Target, small ribosomal subunit protein bS16 from a Bacteroidota bacterium: MPAIIRLSRHGKKGQAFYHIVVADSRFARDARFIEKIGTYNPRTNPVTVNIKFDRCVDWVSKGAKPSDTMRSILSAQGVMFRSHLQKGVAKGVLTQEQADEKFNKWIADKEVQVNSNKSSTEASRKEAYKKRMAVELTSREARNARRQAKAAAAVPSEETVQVAPQADTSADTSADTPAAEPQA

Starting binder, a nanobody: QVQLVESGGGLVQAGGSLRLSCAASGRSFFYYSTAWFRQAPGKEREFVAAVGMFLRTVYADSVKGRFTISRDNAKNTVFLQMNSLKPEDTAVYYCAASDTNNYYTDEHEYDYWGQGTQVTVSS

Predicted structure:
Amino acid sequence: MPAIIRLSRHGKKGQAFYHIVVADSRFARDARFIEKIGTYNPRTNPVTVNIKFDRCVDWVSKGAKPSDTMRSILSAQGVMFRSHLQKGVAKGVLTQEQADEKFNKWIADKEVQVNSNKSSTEASRKEAYKKRMAVELTSREARNARRQAKAAAAVPSEETVQVAPQADTSADTSADTPAAEPQA
Amino acid sequence: QVQLVESGGGLVQAGGSLRLSCAASGRSFFYYSTAWFRQAPGKEREFVAAVGMFLRTVYADSVKGRFTISRDNAKNTVFLQMNSLKPEDTAVYYCAASDTNNYYTDEHEYDYWGQGTQVTVSS
């Protein structure tokens, strides 16, 4: 079944409120849906997400395709990770107990991340800034060395590029995590 | 199917403490929001405390600062630590769960209920 998971606009004019629905992809434009699995209120601060967790995991596991917005929401709520773990159980790679332990750890790590978000976010920003400034300084030093070498040699040559792209792997993870928009 | 079993109730003197437990069986339910409600004789059931999937909590005003809800996902169990108990806390305490990620204070939002455990606070 070509099911999708999308937001369906409700509420009064100028007061956006959404239902989270599973619909048939062939009829998505007609606002017809198979099941309501939650609500999304963007007007609250922080944004309020209410989902039926087990129903979301079931639909995703059956191959329902979330919209880009819904994929972000479901990932932040752990639906995508739980679905991945349940696939491992079905393939015999994990027992159900092992999958539950992995998900429990994810919840605990997420809770720690949220509770320490204020100070951890500040520390992460400071570390990212330090790394960026270090790369920038190294690049300046490399450019100056090449400029001096070119002047001494008087031979035009292609620049030797010293880039440290491997230093930013953790920064990409931090930038992509749902923790940037946590629920209060 | 989720089955909830409360335990830890009993008789305690005013100022004392009790710890209630709500254990789930059948399957893991720690992804659910869980709440405690209580019903005193002759009164309507009232909200006490709730915890959501990501461990955010809310309390009724009458119990704030005295009661603490917590969850141990590895044991599939939710606890209610009740300190500084008063005679007006005397009630049957019920555990309830909903298959949503967020908690509610409205009892009608919860689909799964335990049979209750009696708490009696003597003066």

The site combines target strand residues T48 to I51, loop residues P46 and K52, and helical surfaces including F53, D54, Q77 and a stretch from D100 to K118. All three of the binder's variable loops, CDR1, CDR2 and CDR3, reach it. Numbering runs sequentially along each chain and follows no antibody scheme.

All structures and outcomes here are computed, and none has been confirmed by experiment. Each trial edits the parent, the best design so far, and edits are discarded unless a new parent is named.

## Trial 1: R56L

Is R56L, in CDR2, good or bad for binding?

Prediction: Neither. Arginine and leucine both lack a steady contact with the target, which probably explains the tolerance. The pose shifts and binder N102 loses its hydrogen bond to target N50, at little net cost.

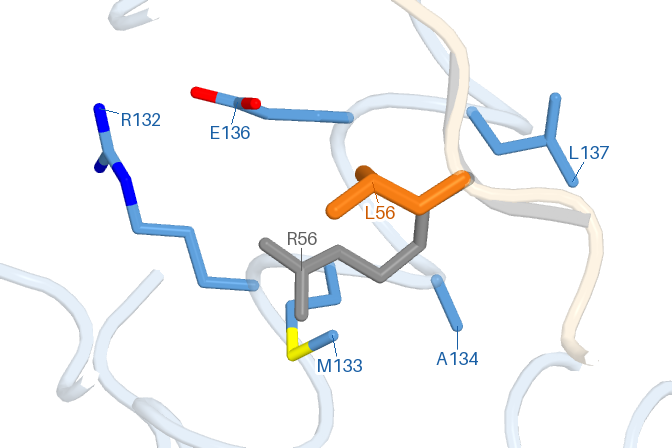
R56L near target R132, M133 and E136, with the old binder laid onto the new pose, the old side chain gray, the new one orange and target residues blue. In every panel, a dashed line is a polar contact in that particular model; only those that persist from model to model count as bonds in the text.

## Trial 2: F54T

If the CDR2 variant F54T were made, would it lose grip on the target?

Prediction: Yes, its grip would loosen. The phenylalanine lies against target Q77, W106 and K110, whereas threonine only grazes target I107 and E111, and the pose shifts. A small polar side chain seems unable to cover this patch.

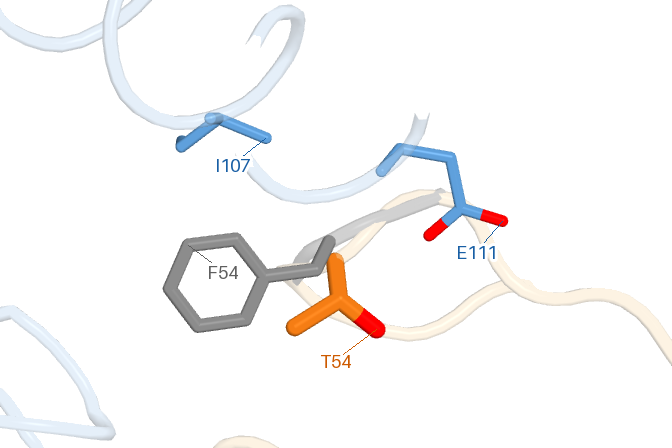
F54T with target I107 and E111, the old binder laid onto the new pose.

## Trial 3: F30H, M53Y, N101Q

With one edit in each loop, is this variant worse at binding than the parent?

Prediction: Yes, far worse. In the parent, F30 rests on target F103, N104 and I107, M53 meets target F53, and N101 hydrogen-bonds to the target strand and Q77. The variant cannot be placed reliably, so no single edit can be blamed.

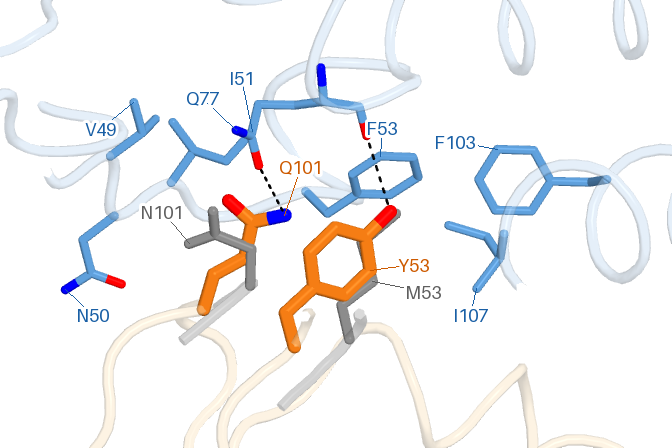
N101Q and M53Y with target V49, I51, F53, Q77 and F103.

## Trial 4: L55R, D99R, N102P

Does binding drop with L55R in CDR2 and D99R and N102P in CDR3?

Prediction: Yes, steeply. The parent's L55 touches target E111, its D99 lies against target K52, and its N102 hydrogen-bonds to target V49 and N50. Arginine could repel K52 and proline could distort the loop, but without a dependable pose these remain guesses.

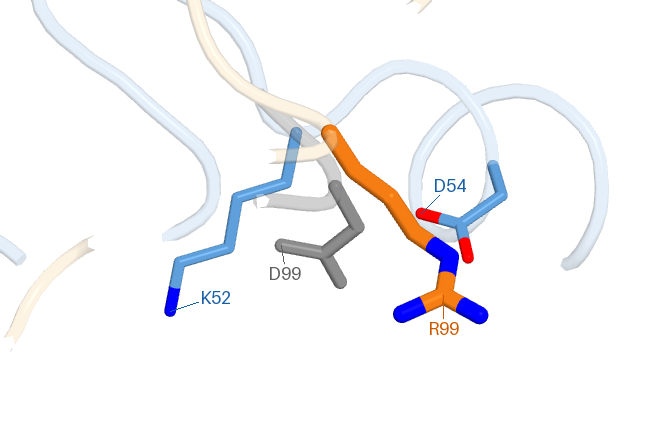
D99R with target K52 and D54.

## Trial 5: F30A, Y31R, N101G

Are F30A and Y31R in CDR1, with N101G in CDR3, good or bad for binding?

Prediction: Bad. A30 only brushes the helix that F30 covered. R31 still meets target F53 but loses the tyrosine's contacts with target R82, D100 and F103. G101 gives up the asparagine's hold on the strand, and the pose shifts. These losses come together and cannot be weighed separately.

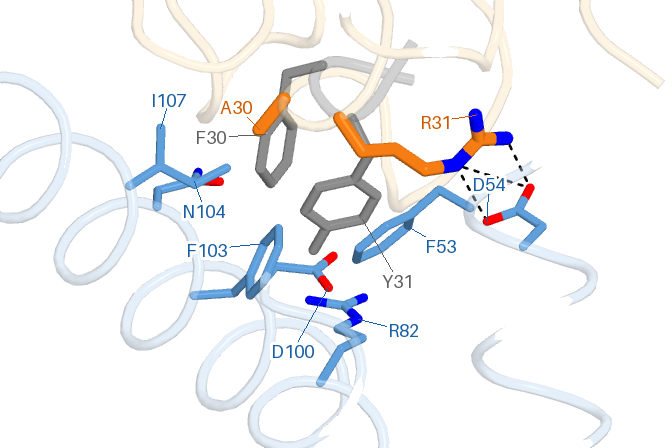
Y31R and F30A with target F53, R82, D100, F103 and N104.

## Trial 6: S28N, Y32V, L55Y

Would S28N and Y32V in CDR1, with L55Y in CDR2, loosen the grip?

Prediction: No, it would stay about the same. Binder positions 28 and 32 lose their hydrogen bonds to target D100 and D54 respectively, while position 55 trades target E111 for I107. Either those bonds matter little, or new contacts, such as binder Y104 bonding to target N50, offset them.

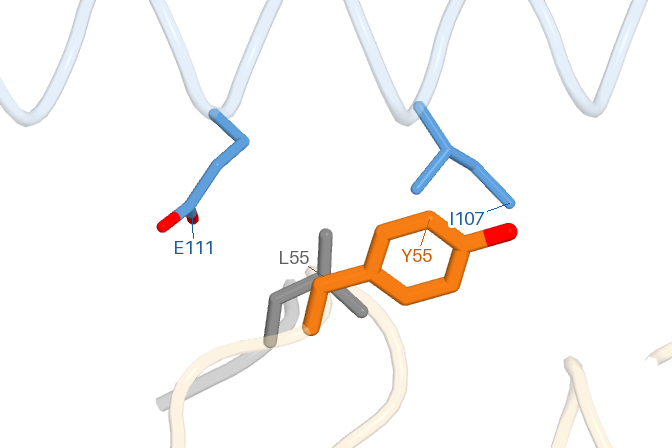
L55Y with target I107 and E111.

## Trial 7: M53Q

Is the CDR2 variant M53Q worse at binding than the parent?

Prediction: Yes, worse. Methionine rests against target F53, while glutamine instead hydrogen-bonds to target Q77. The pose shifts, and binder F54 leaves target Q77 and W106. The new bond apparently cannot repay the lost nonpolar contact.

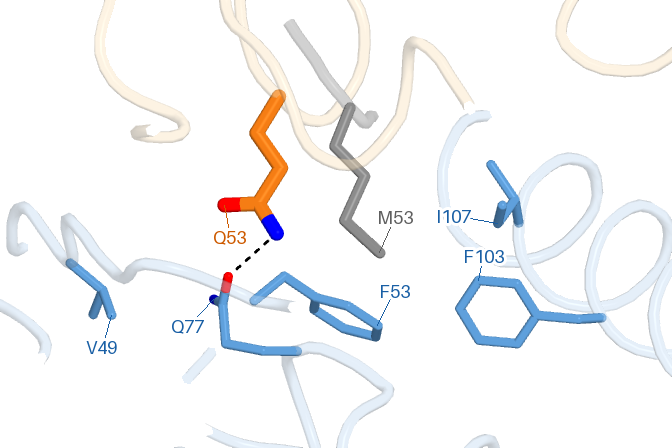
M53Q with target F53, Q77, F103 and I107.

## Trial 8: F30S

Does binding drop with F30S in CDR1?

Prediction: No, it climbs. Serine gives up the ring's contacts with target F103, N104 and I107 and hydrogen-bonds to N104. Binder Y31 also switches a hydrogen bond from target R82 to D54. A small hydroxyl-bearing side chain may suit the polar N104 better than a bulky ring does. This variant becomes the parent.

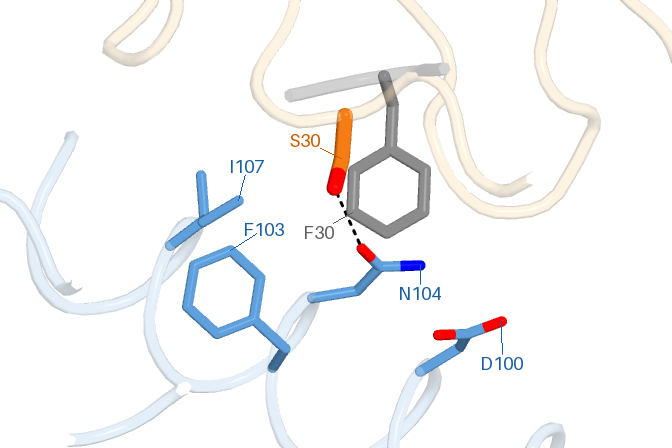
F30S with target D100, F103, N104 and I107.

## Trial 9: R27G

Is R27G, in CDR1, good or bad for binding?

Prediction: Bad. Arginine forms a salt bridge with target D54, and glycine has no lasting contact. Losing the charge pair is the likely cause, though glycine may also make the loop floppier.

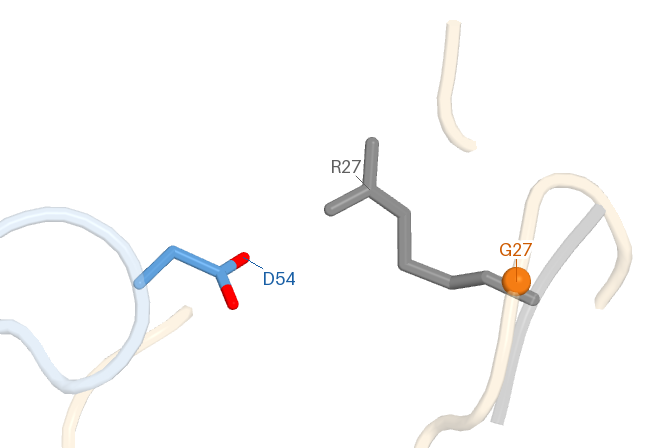
R27G with target D54.

## Trial 10: Y31H

Would the CDR1 variant Y31H lose grip on the target?

Prediction: No, its grip would be much the same. Like tyrosine, histidine sits against target F53 and D54 and hydrogen-bonds to D54, though it misses target F103. The smaller polar ring seems to do enough of the same job.

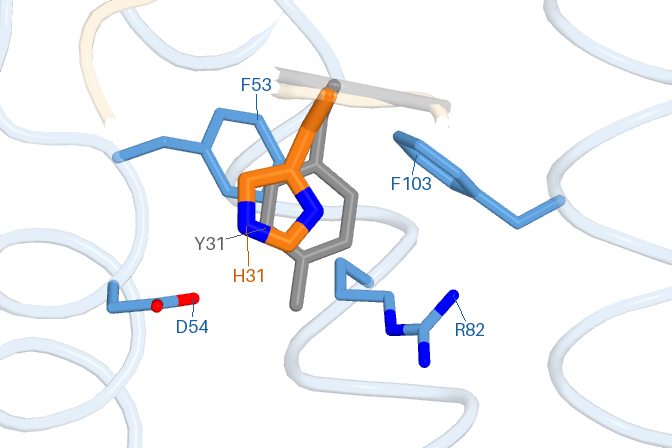
Y31H with target F53, D54, R82 and F103.

## Trial 11: N101T

Is the CDR3 variant N101T worse at binding than the parent?

Prediction: No, it is better. Threonine keeps the asparagine's hydrogen bonds to target Q77 and the I51 backbone, adds a bond from its own backbone to target N50, and reaches target F53. Its hydroxyl and methyl groups plausibly suit a spot that is both polar and greasy, and its branched shape favors a strand-like backbone. This variant becomes the parent.

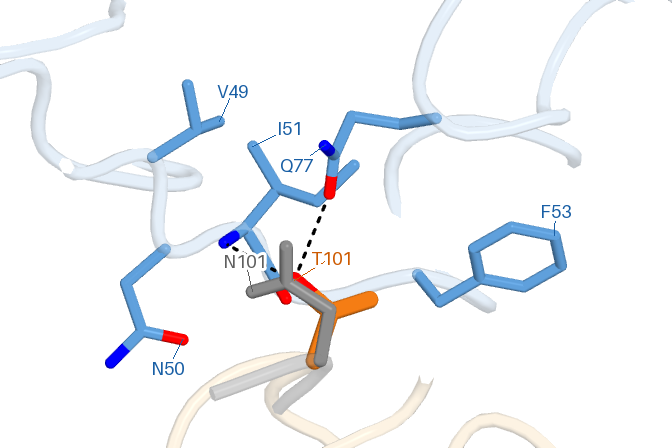
N101T with target V49, N50, I51, F53 and Q77.

## Trial 12: T100W

Does binding drop with T100W in CDR3?

Prediction: No, it holds steady. Threonine touches target I51 and K52, and tryptophan extends that to target I37, G38 and N50. Meanwhile binder F54 loses target I107, and binder N73 loses target N104. Those losses may cancel the benefit of the broader contact.

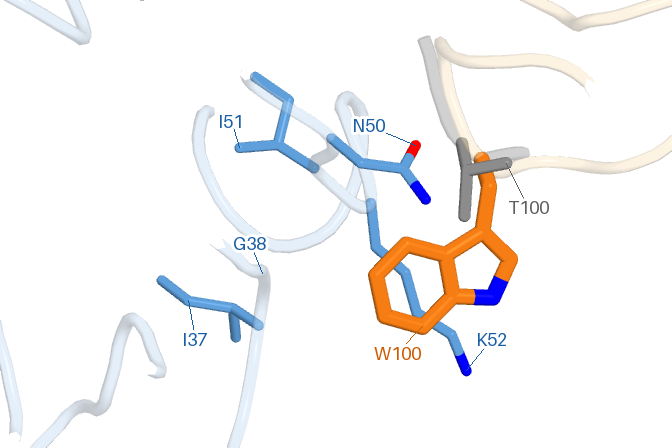
T100W with target I37, G38, N50, I51 and K52.

## Trial 13: D99Y, T100Q, T101L

Are these adjacent CDR3 edits good or bad for binding?

Prediction: Very bad. In the parent, D99 skims target I51 to F53, T100 lies on target I51 and K52, and T101 anchors the loop to the strand. Leucine lacks the threonine's hydroxyl, which may matter, but the variant has no trustworthy pose and the edits cannot be separated.

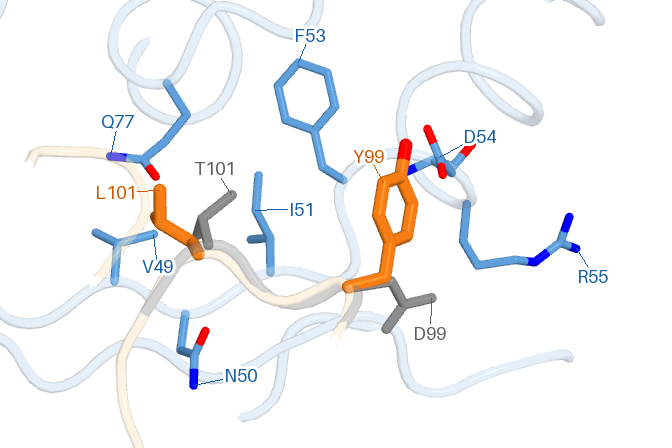
T101L and D99Y with target N50, I51, F53, D54 and Q77, the variant laid onto the parent's pose.

## Trial 14: F54L

Would the CDR2 variant F54L lose grip on the target?

Prediction: No, its grip would hardly change. Leucine keeps target K110 but loses the ring's contacts with target Q77, W106 and I107, while binder M53 picks up Q77. Given the result with threonine, the position seems to need nonpolar bulk, though not necessarily a ring.

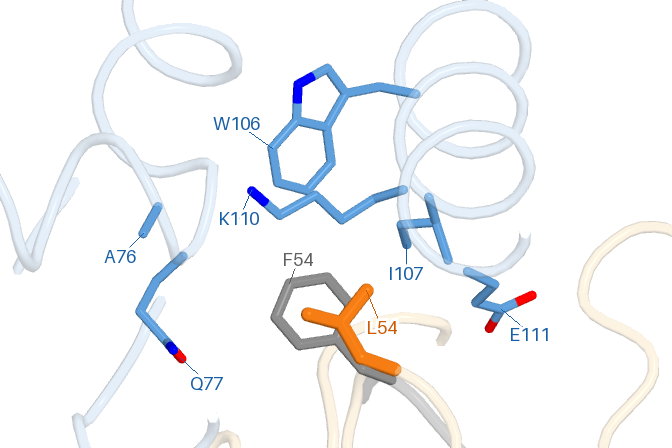
F54L with target Q77, W106, I107 and K110.

## Trial 15: T101A

Is the CDR3 variant T101A worse at binding than the parent?

Prediction: Yes, worse. Alanine keeps the backbone's hydrogen bonds to target N50 and I51, but loses the side chain's bonds to target I51 and Q77 and its fit against I51 and F53. New salt bridges elsewhere do not make up the difference, suggesting that the threonine side chain itself matters.

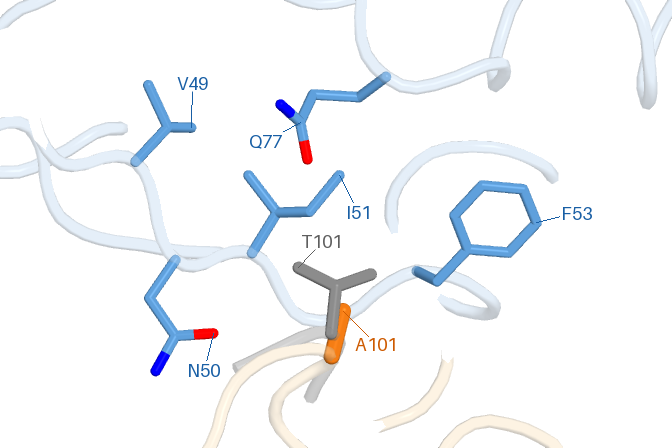
T101A with target N50, I51, F53 and Q77.

## Trial 16: Y31T, L55G, D99N

With one edit in each loop, does binding drop?

Prediction: No, it climbs. T31 keeps the tyrosine's contact with target F53 and F103 but loses D54, and G55 only grazes target E111, where leucine rested. Where D99 made glancing contact, N99 hydrogen-bonds to the backbone of target F53 and D54. Removing a negative charge near target D54 may help, but no edit can take the credit alone. This variant becomes the parent.

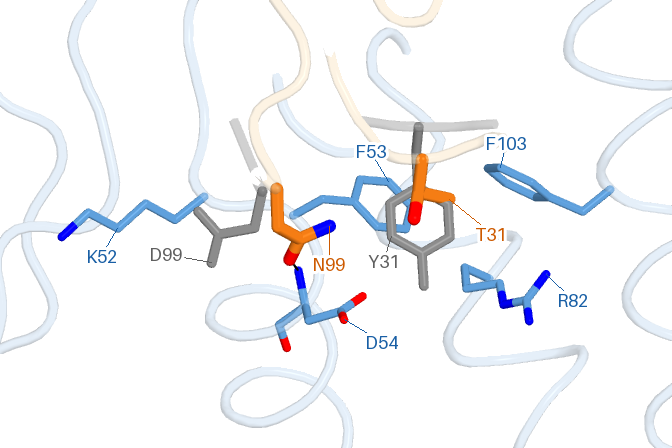
Y31T and D99N with target K52, F53, D54 and F103.

## Trial 17: N99V

Is N99V, in CDR3, good or bad for binding?

Prediction: Neither. Valine replaces the asparagine's hydrogen bonds to target F53 and D54 with contact against target K52, and binder T101 loses its bond to target Q77. Those bonds appear dispensable here, and the contacts do not fully explain why.

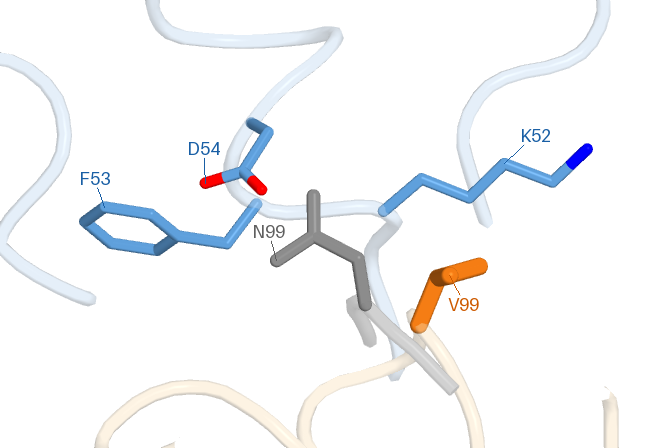
N99V with target K52, F53 and D54.

## What the predictions favor

The best design comes from trial 16 and carries F30S, Y31T, L55G, D99N and N101T. It is predicted to bind far better than the starting design, with a confidently modelled interface.

Final sequence: QVQLVESGGGLVQAGGSLRLSCAASGRSFSTYSTAWFRQAPGKEREFVAAVGMFGRTVYADSVKGRFTISRDNAKNTVFLQMNSLKPEDTAVYYCAASNTTNYYTDEHEYDYWGQGTQVTVSS

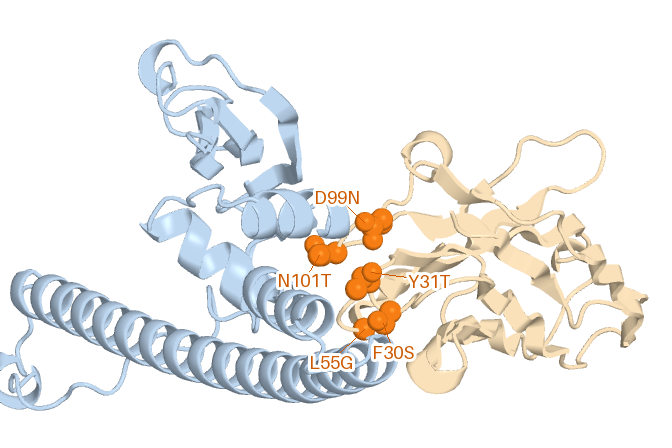
The final complex, with the target pale blue, the binder pale orange and side chains that differ from the start as orange spheres.

The predictions favor a CDR3 that pairs with the target backbone around N50 to F53. Binder position 101 is central, and threonine, offering both a hydroxyl and a nonpolar surface, fares better there than asparagine or alanine. Position 99 accepts asparagine or valine, while extra bulk at 100 brings no gain.

In CDR2, they favor nonpolar side chains: methionine at 53 against target F53, F103 and I107, and phenylalanine or leucine at 54 beside target K110. In CDR1, they favor serine at 30 facing target N104, while 31 accepts tyrosine, histidine or, alongside other edits, threonine against target F53. Arginine at 27 is worth keeping, although its salt bridge is not among the final design's steady contacts.

The edits to avoid are glycine at binder position 27, glutamine at 53, threonine at 54 and alanine at 101. Combining edits at the strand-binding positions also calls for caution, since every variant with a large predicted loss alters 101 or 102 along with other residues.